An arginine on a helix near the target's C-terminus is the most distinctive residue of this site: a positive charge that the starting nanobody surrounded with aromatic side chains. The target is UPF0235 protein Lisr_2582 from Legionellales, possibly just one domain of it. All structures here were predicted, and every effect on binding was judged from how the modelled interface was rated, with nothing measured.

Target sequence: MSSQADNDWYKILTDGIELFLYIKPGSKKNEIIGLHAGKLKIKVNSPPQEGKANKVLIKFLSSKCNIPRSRFILRKGENSRIKTLFIHCEPRQIFSALKKDLLNL

Starting nanobody: EVQLVESGGGVVQPGGSLRLSCAASGSISSRYLTAWYRQAPGKQRELVALITRGGSPNSADSVKGRFTISRVNAKDTVYLQMNSLRPEDTALYYCYMFQARIGDFDEYWGQGTLVTVSS

Modelled complex:
Amino acid sequence: MSSQADNDWYKILTDGIELFLYIKPGSKKNEIIGLHAGKLKIKVNSPPQEGKANKVLIKFLSSKCNIPRSRFILRKGENSRIKTLFIHCEPRQIFSALKKDLLNL
Amino acid sequence: EVQLVESGGGVVQPGGSLRLSCAASGSISSRYLTAWYRQAPGKQRELVALITRGGSPNSADSVKGRFTISRVNAKDTVYLQMNSLRPEDTALYYCYMFQARIGDFDEYWGQGTLVTVSS
């Protein structure tokens, strides 16, 4: 049974982690910049055209977390700024990779 | 500071049962995601089961139906009930508590409790 007390921007599963993201395209660089309505807000260096921001986002997180792109599954929000991204990994791998960014906000 | 103390490991025959306990100091288990990990010799540490802050349990596919995680908030204790144990379940079992928020990142590991499944 799920609870409203669970975290807003991620959900840990036994086979991976879902991230709940708010994507801002059209930026000069790729950067995690905070929260937007409880979702992890990420600027991406991509035009706002559909599909392009998704590729840039996955490439950014794949490189940052050192996880192959094939492990990333866009579950919701293909044509939306609000996205649910599943990553097939040991979940601590994501938190270790993002720790510095999260602490610097 | 949070300290995690695991107990309940031991030697058991295949098909047997054990219950692992993870006692946390500081009355925090309901504010953290809690998980059990295990590490067998020569293998990477793997997630076995988790329970969210809200109390939603989940078990890895490799142990689903056999292992059940639960939490008793009044005791600040999380349990792993292990049934139908197999030799491949032999490992050091670790309790892990975790939260990540913007600007605040905590993780705690126990020292582990050994489970040996052999005839």

Numbering runs sequentially along each chain and follows no antibody scheme. The target offered that helix (Arg92, Phe95, Lys99, Leu102), a strand and adjoining loop (Tyr10 to Thr14), and an acidic N-terminal stretch (Asp6, Asp8). Each step was made on the best design so far and compared with it.

Step 1 combined Y96D and F98Y in CDR3. The binder's Tyr96 had rested against target Arg92, and its Phe98 against target Tyr10, Ile12 and Phe95. Predicted affinity was lower, and the starting design stayed. The complex could no longer be modelled with confidence, so no new contacts can be described. Losing the ring beside the arginine or pushing a hydroxyl into a hydrophobic patch could each have been responsible.

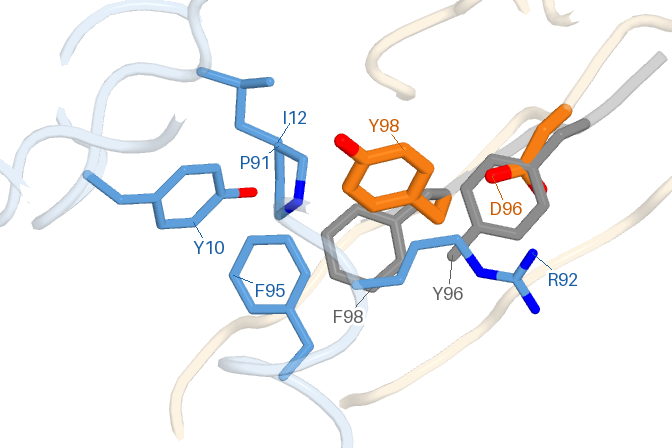
Y96D and F98Y by target Tyr10, Ile12, Pro91, Arg92 and Phe95, with old side chains gray, new ones orange and target residues blue. Here and below, any dashes link polar atoms that lie close in one sampled model; the text counts only contacts that most of the models share.

Step 2 was D104L, at a CDR3 aspartate that only grazed target Leu103. Predicted affinity was much higher, and this became the best design so far. The leucine also only grazed Leu103, while the binder's Arg53 picked up contact with target Asp6. These contacts do not explain so large a change. Possibly removing a charge beside a hydrophobic surface helped, or the loop settled more readily.

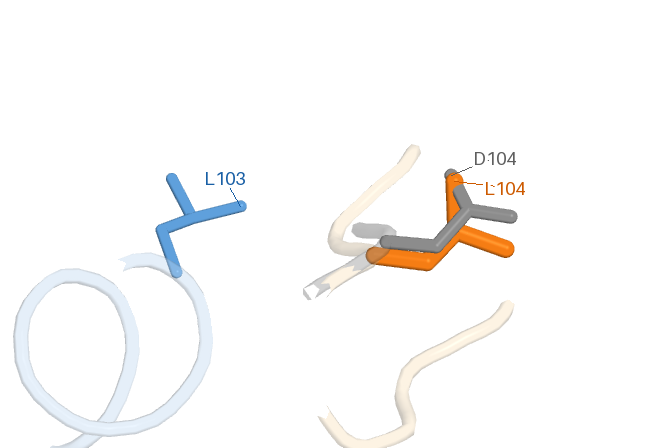
D104L beside target Leu103.

Step 3 tried A100L in CDR3, where the alanine touched target Phe95 and hydrogen-bonded through its backbone to target Tyr10. The calculation disfavored it, and it was dropped. Leucine kept that bond and lay against target Trp9, Tyr10, Phe95 and Leu102, but the binder's Arg53 lost its hold on target Ala5 and Asp6. In this background, the extra packing may have come at a cost elsewhere.

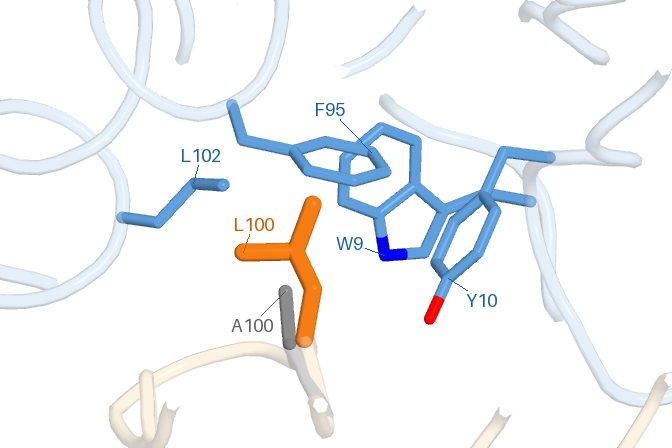
A100L among target Trp9, Tyr10, Phe95 and Leu102.

Step 4 paired L50R and S59T in CDR2. The binder's Leu50 had covered target Ile12, Leu13 and Thr14, while its Ser59 just brushed Thr14. Predicted affinity fell, so neither was kept. The arginine touched Ile12 and hydrogen-bonded to its backbone but no longer covered the other two, and the threonine made a backbone hydrogen bond to Thr14. The binder's Phe98 also lost Ile12. A charge probably suited this hydrophobic strand poorly, though the replacements were not separated.

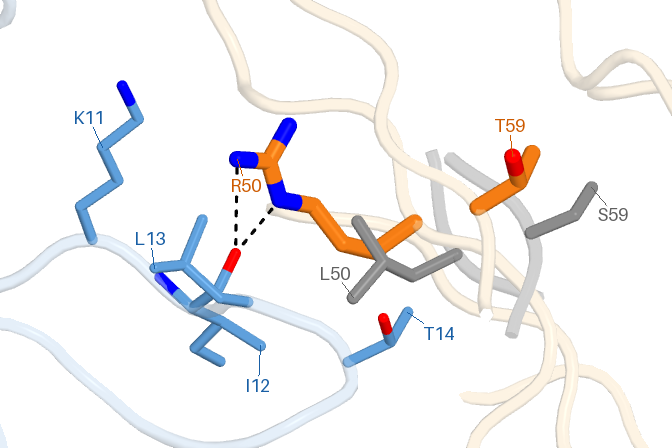
L50R and S59T along target Lys11, Ile12, Leu13 and Thr14.

Step 5 was R53S. This CDR2 arginine had hydrogen-bonded to the backbone of target Ala5 and leaned on target Asp6. The replacement was disfavored by the calculation and set aside. Serine made only a glancing contact with target Asn7, and the binder's Arg101 now touched Asp6. A short, neutral side chain presumably lacked the reach and charge to engage this acidic stretch.

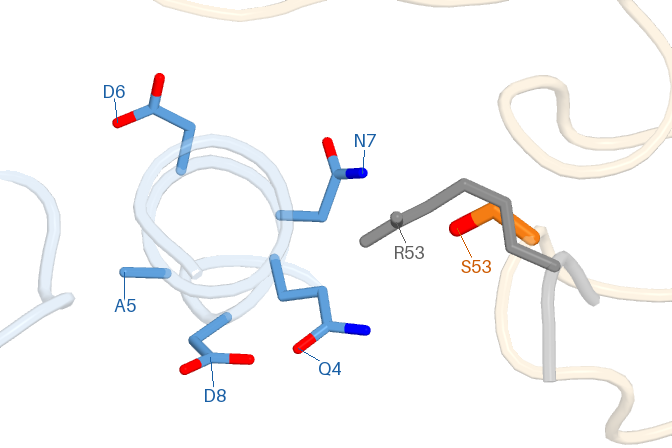
R53S near target Gln4 through Asp8.

Step 6 introduced S59D, at the CDR2 serine on the fringe of target Thr14. Predicted affinity was about the same, and the serine stayed. Aspartate hydrogen-bonded to Thr14 through its own backbone, while the binder's Arg53 lost its bond to target Ala5. The new bond did not involve the carboxylate, which may be why the charge added nothing evident.

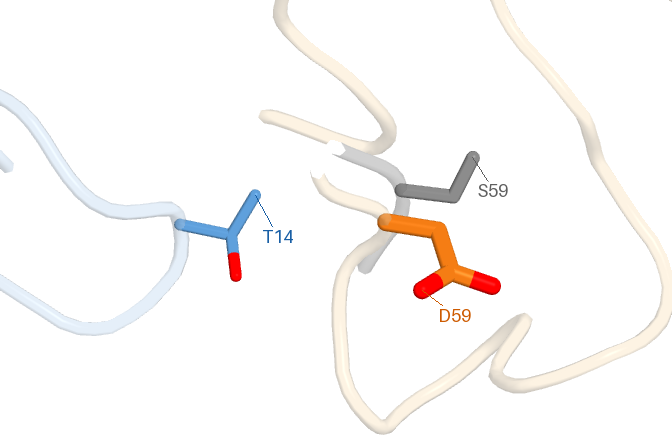
S59D beside target Thr14.

Step 7 made Y96F, removing the hydroxyl from the CDR3 ring that lay against target Arg92. The calculation showed no real preference, so tyrosine was retained. Phenylalanine lay against Arg92 too, although the binder's Arg53 slipped off target Asp6. The ring seems to be the useful part, as would be expected if it supported the arginine through stacking or cation–π attraction.

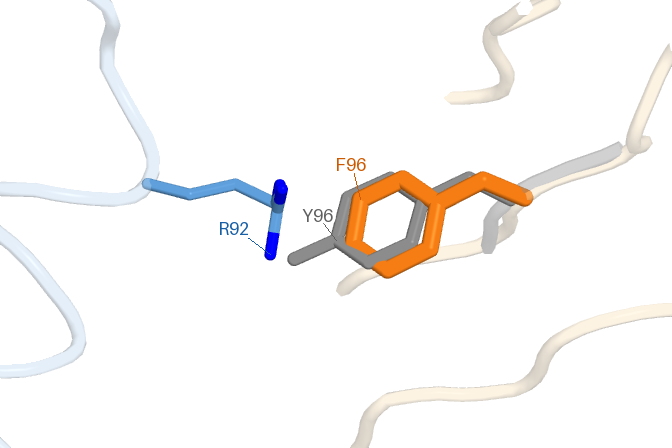
Y96F against target Arg92.

Step 8 tested R53K, at the CDR2 arginine that contacted target Ala5 and Asp6. Predicted affinity was essentially unchanged, and arginine remained. Lysine kept the Asp6 contact without the Ala5 hydrogen bond. Taken with the serine result, this suggests that a long, positive side chain mattered more than that particular bond.

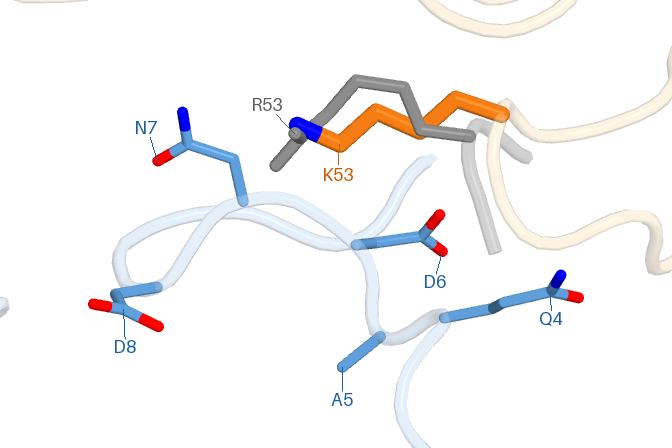
R53K near target Gln4 through Asp8.

Step 9 brought together T52S and N58D in CDR2. The binder's Thr52 had been in marginal contact with target Asp6, and its Asn58 with target Thr14. The calculation favored the pair, and both were carried forward. Serine remained marginal, but aspartate sat against Thr14 and hydrogen-bonded to its side chain and backbone, despite the like charge of target Asp15 nearby. Framework Leu47 of the binder also reached target Pro91. The Thr14 bonds are a plausible explanation, but neither replacement was tested alone.

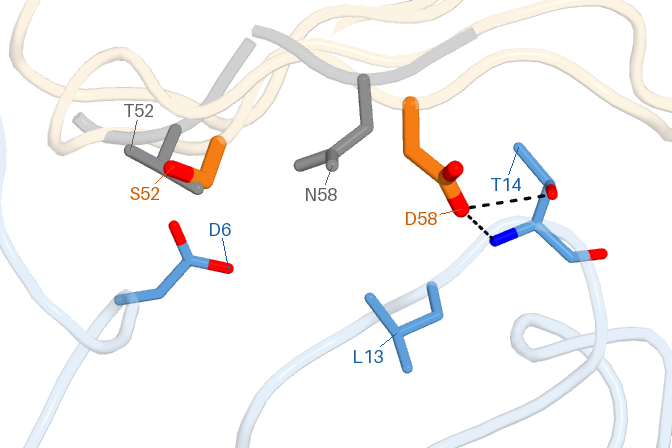
T52S and N58D with target Asp6, Leu13 and Thr14.

Step 10 enlarged neighboring CDR3 residues with L104F and F105W. The binder's Leu104 had skimmed target Leu103, and its Phe105 had rested on target Phe95, Lys99 and Leu103. Predicted affinity dropped, and the pair was discarded. The larger side chains touched the same partners as before, so the contacts leave the drop unexplained. Added bulk may have strained the loop.

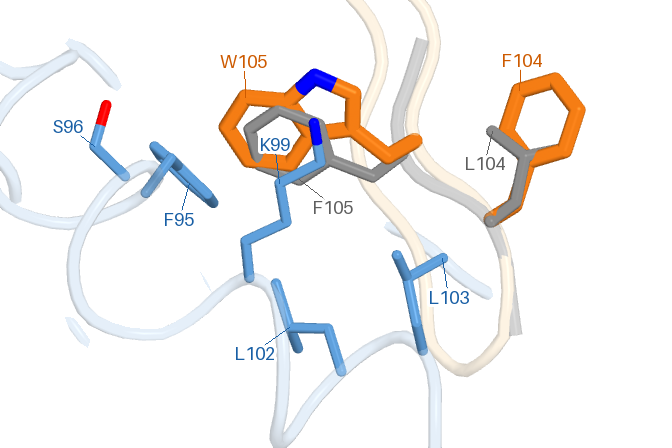
L104F and F105W by target Phe95, Ser96, Lys99, Leu102 and Leu103.

Step 11 was D58L, replacing the CDR2 aspartate that hydrogen-bonded to target Thr14. This was disfavored by the calculation, so aspartate stayed. Leucine touched target Leu13 and Thr14 but could not make those bonds, and the binder's Leu47 and Leu50 lost contacts too. Neither relief from the charge of target Asp15 nor a new salt bridge from binder Arg53 to target Asp8 compensated. Position 58 apparently needed a polar partner for Thr14.

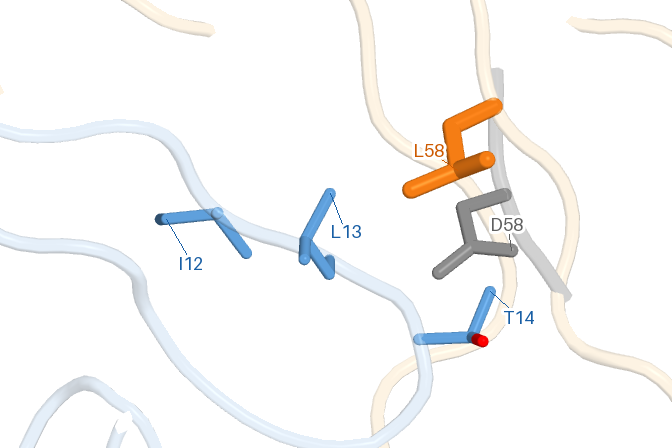
D58L along target Ile12, Leu13 and Thr14.

Step 12 combined F98I and A100L in CDR3. The binder's Phe98 had spanned target Ile12 and Phe95, while its Ala100 touched Phe95 and made backbone hydrogen bonds to target Asn7 and Tyr10. Predicted affinity hardly moved, and neither was adopted. Isoleucine kept only Phe95, while leucine reached target Trp9, Tyr10, Phe95 and Leu102 and kept the Tyr10 bond. The changes may have offset each other, or each may have mattered little.

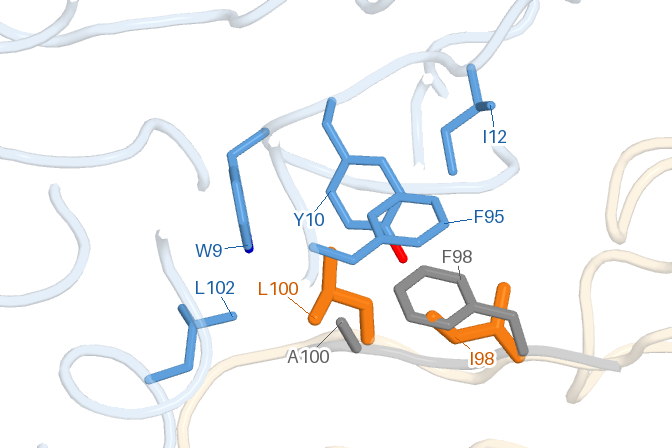
F98I and A100L among target Trp9, Tyr10, Ile12, Phe95 and Leu102.

Step 13 made S29F and L33N in CDR1. The binder's Ser29 had no lasting contact with the target, and its Leu33 lay against target Asp6 and Ile12. Predicted affinity rose, making this the best design so far. Phenylalanine did not engage the target either, but asparagine kept Ile12 and hydrogen-bonded to target Tyr10. The binder's Arg53 gained a salt bridge to target Asp8, while its Ala100 lost the bond to Tyr10. An amide may suit this partly polar spot better than leucine, though an indirect effect of S29F cannot be excluded.

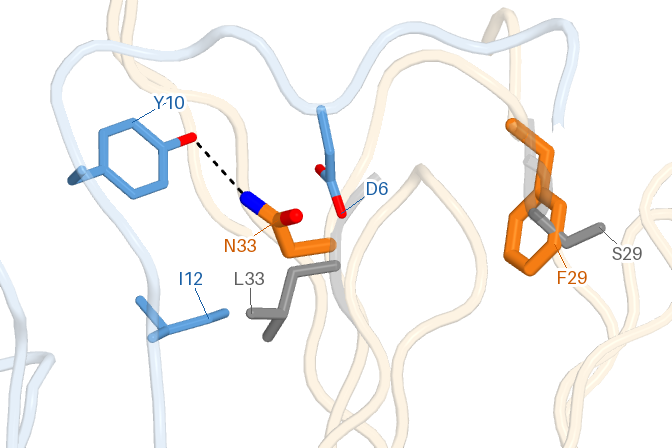
S29F and L33N, shown with target Asp6, Tyr10 and Ile12.

Step 14 paired P57T in CDR2 with A100L in CDR3. The proline had no persistent target contact, and the alanine touched target Tyr10 and Phe95. The calculation was indifferent, and neither was kept. Threonine made no regular contact, while leucine added target Trp9, Leu102 and a backbone bond to Tyr10. The binder's Asn33, Leu50 and Ile102 lost target Ile12, Thr14 and Gly34, respectively, which may have cancelled the gain.

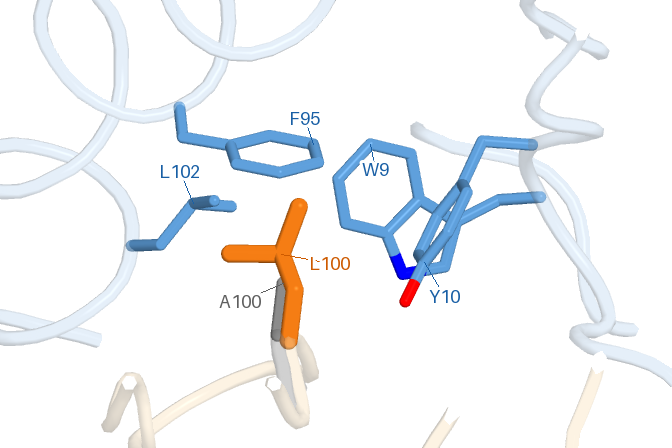
A100L beside target Trp9, Tyr10, Phe95 and Leu102.

Step 15 joined A100L with D106E, both in CDR3. The alanine again started against target Tyr10 and Phe95, and the aspartate had no consistent partner on the target. Predicted affinity stayed level, so the design was left as it was. Leucine made the same contacts as before, glutamate found no partner, and the binder's Tyr96 hydrogen-bonded to target Arg92. However, the binder's Asn33 lost target Tyr10 and Ile12, and its Arg53 lost the salt bridge, suggesting another even trade.

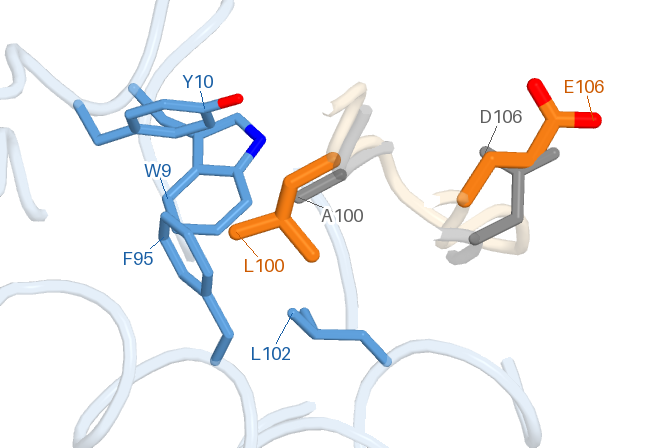
A100L and D106E, shown with target Trp9, Tyr10, Phe95 and Leu102.

Step 16 tried D58N in CDR2 and I102P in CDR3. The aspartate had touched target Leu13 and hydrogen-bonded to Thr14, and the isoleucine had nestled against target Gly34, Leu35 and Leu105. The calculation disfavored the combination, and it was not retained. Both new residues kept those contacts, and proline added target Leu102, though the binder's Asn33 lost target Ile12. The contacts offer little explanation. Proline may have constrained the loop, or the charge at 58 may have mattered.

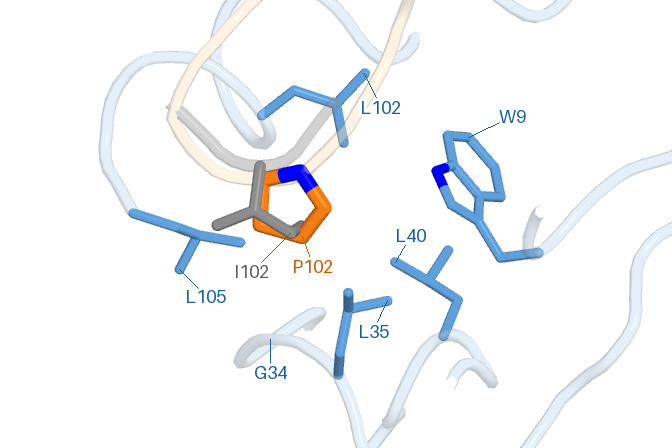
I102P among target Trp9, Gly34, Leu35, Leu40, Leu102 and Leu105.

Step 17 applied A100L alone to the CDR3 alanine touching target Tyr10 and Phe95. Predicted affinity was much the same, and alanine stayed. Leucine again added target Trp9, Leu102 and the Tyr10 backbone bond, while the binder's Asn33 lost target Ile12 and its Ile102 lost target Gly34. Leucine evidently fitted, but across the backgrounds tried its extra contacts never brought a predicted gain, perhaps because others loosened.

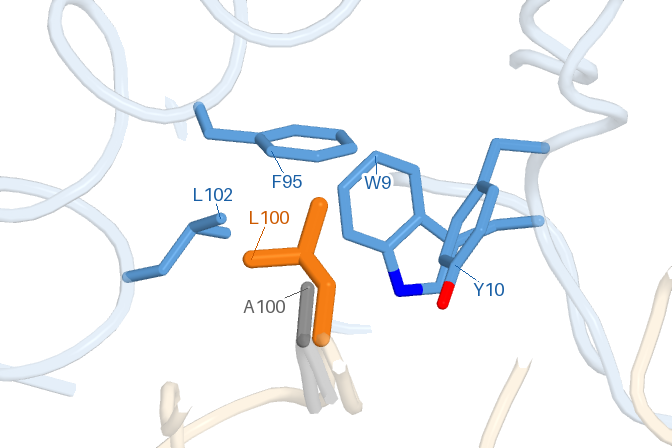
A100L with target Trp9, Tyr10, Phe95 and Leu102.

Step 18 combined S30A in CDR1 with Y96K in CDR3. The serine had no regular target contact, and the tyrosine lay against target Arg92. Predicted affinity was far lower, and both were rejected. No reliable arrangement of the complex emerged. Replacing a ring with a positive charge beside the arginine is the likelier cause, though it was not isolated. The design with aspartate at 96 also lacked a reliable arrangement, so losing the ring may matter more than the sign of the charge.

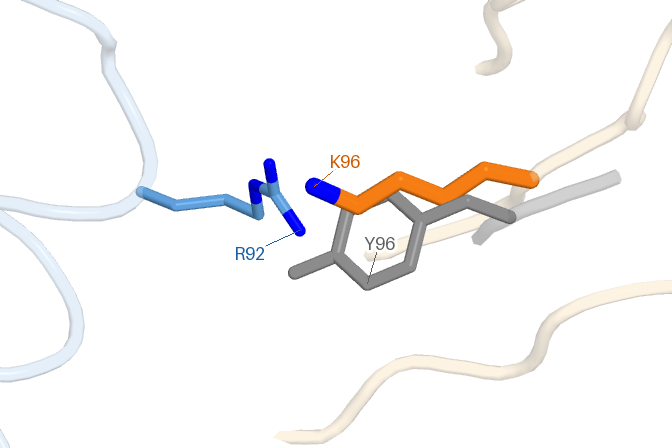
Y96K beside target Arg92.

The best design overall came from step 13 and carried S29F, L33N, T52S, N58D and D104L. Its interface was confidently modelled, and its predicted affinity was far higher than the starting design's.

Final nanobody: EVQLVESGGGVVQPGGSLRLSCAASGSIFSRYNTAWYRQAPGKQRELVALISRGGSPDSADSVKGRFTISRVNAKDTVYLQMNSLRPEDTALYYCYMFQARIGLFDEYWGQGTLVTVSS

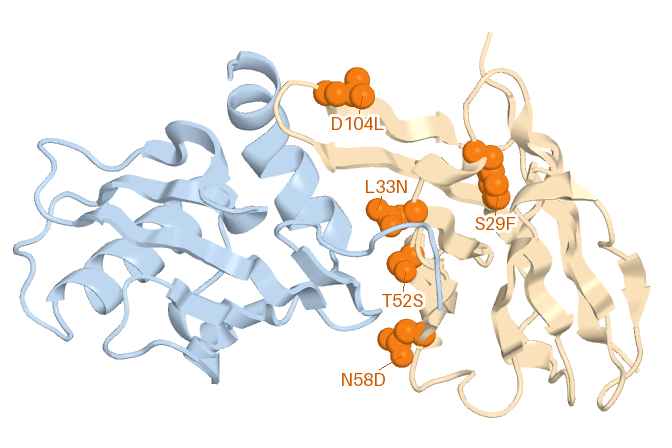
The final complex, with the target pale blue, the binder pale orange and side chains that differ from the start as orange spheres.

For this target, the predictions favor an aromatic ring, tyrosine or phenylalanine, at binder position 96 against target Arg92. In the final model, the binder's Tyr37 and Trp109 also flanked that arginine, and its Glu107 formed a salt bridge with it. Hydrophobic binder residues carried much of the rest: Leu47 and Leu50 around target Ile12 to Thr14, Phe98 and Phe105 on target Phe95, and Ile102 by target Leu35. Leucine was strongly favored over aspartate at binder position 104, and alanine sufficed at 100.

On the polar side, the predictions favor a long, positive side chain at binder position 53 facing target Asp6 and Asp8, and a hydrogen-bonding residue such as aspartate at 58 for target Thr14. Asparagine at 33, by target Tyr10, was favored as part of a pair. They argue against serine at 53 and leucine at 58. With less certainty, because these came in pairs, they also argue against a charge at 96, arginine at 50, proline at 102 and extra bulk at 104 and 105.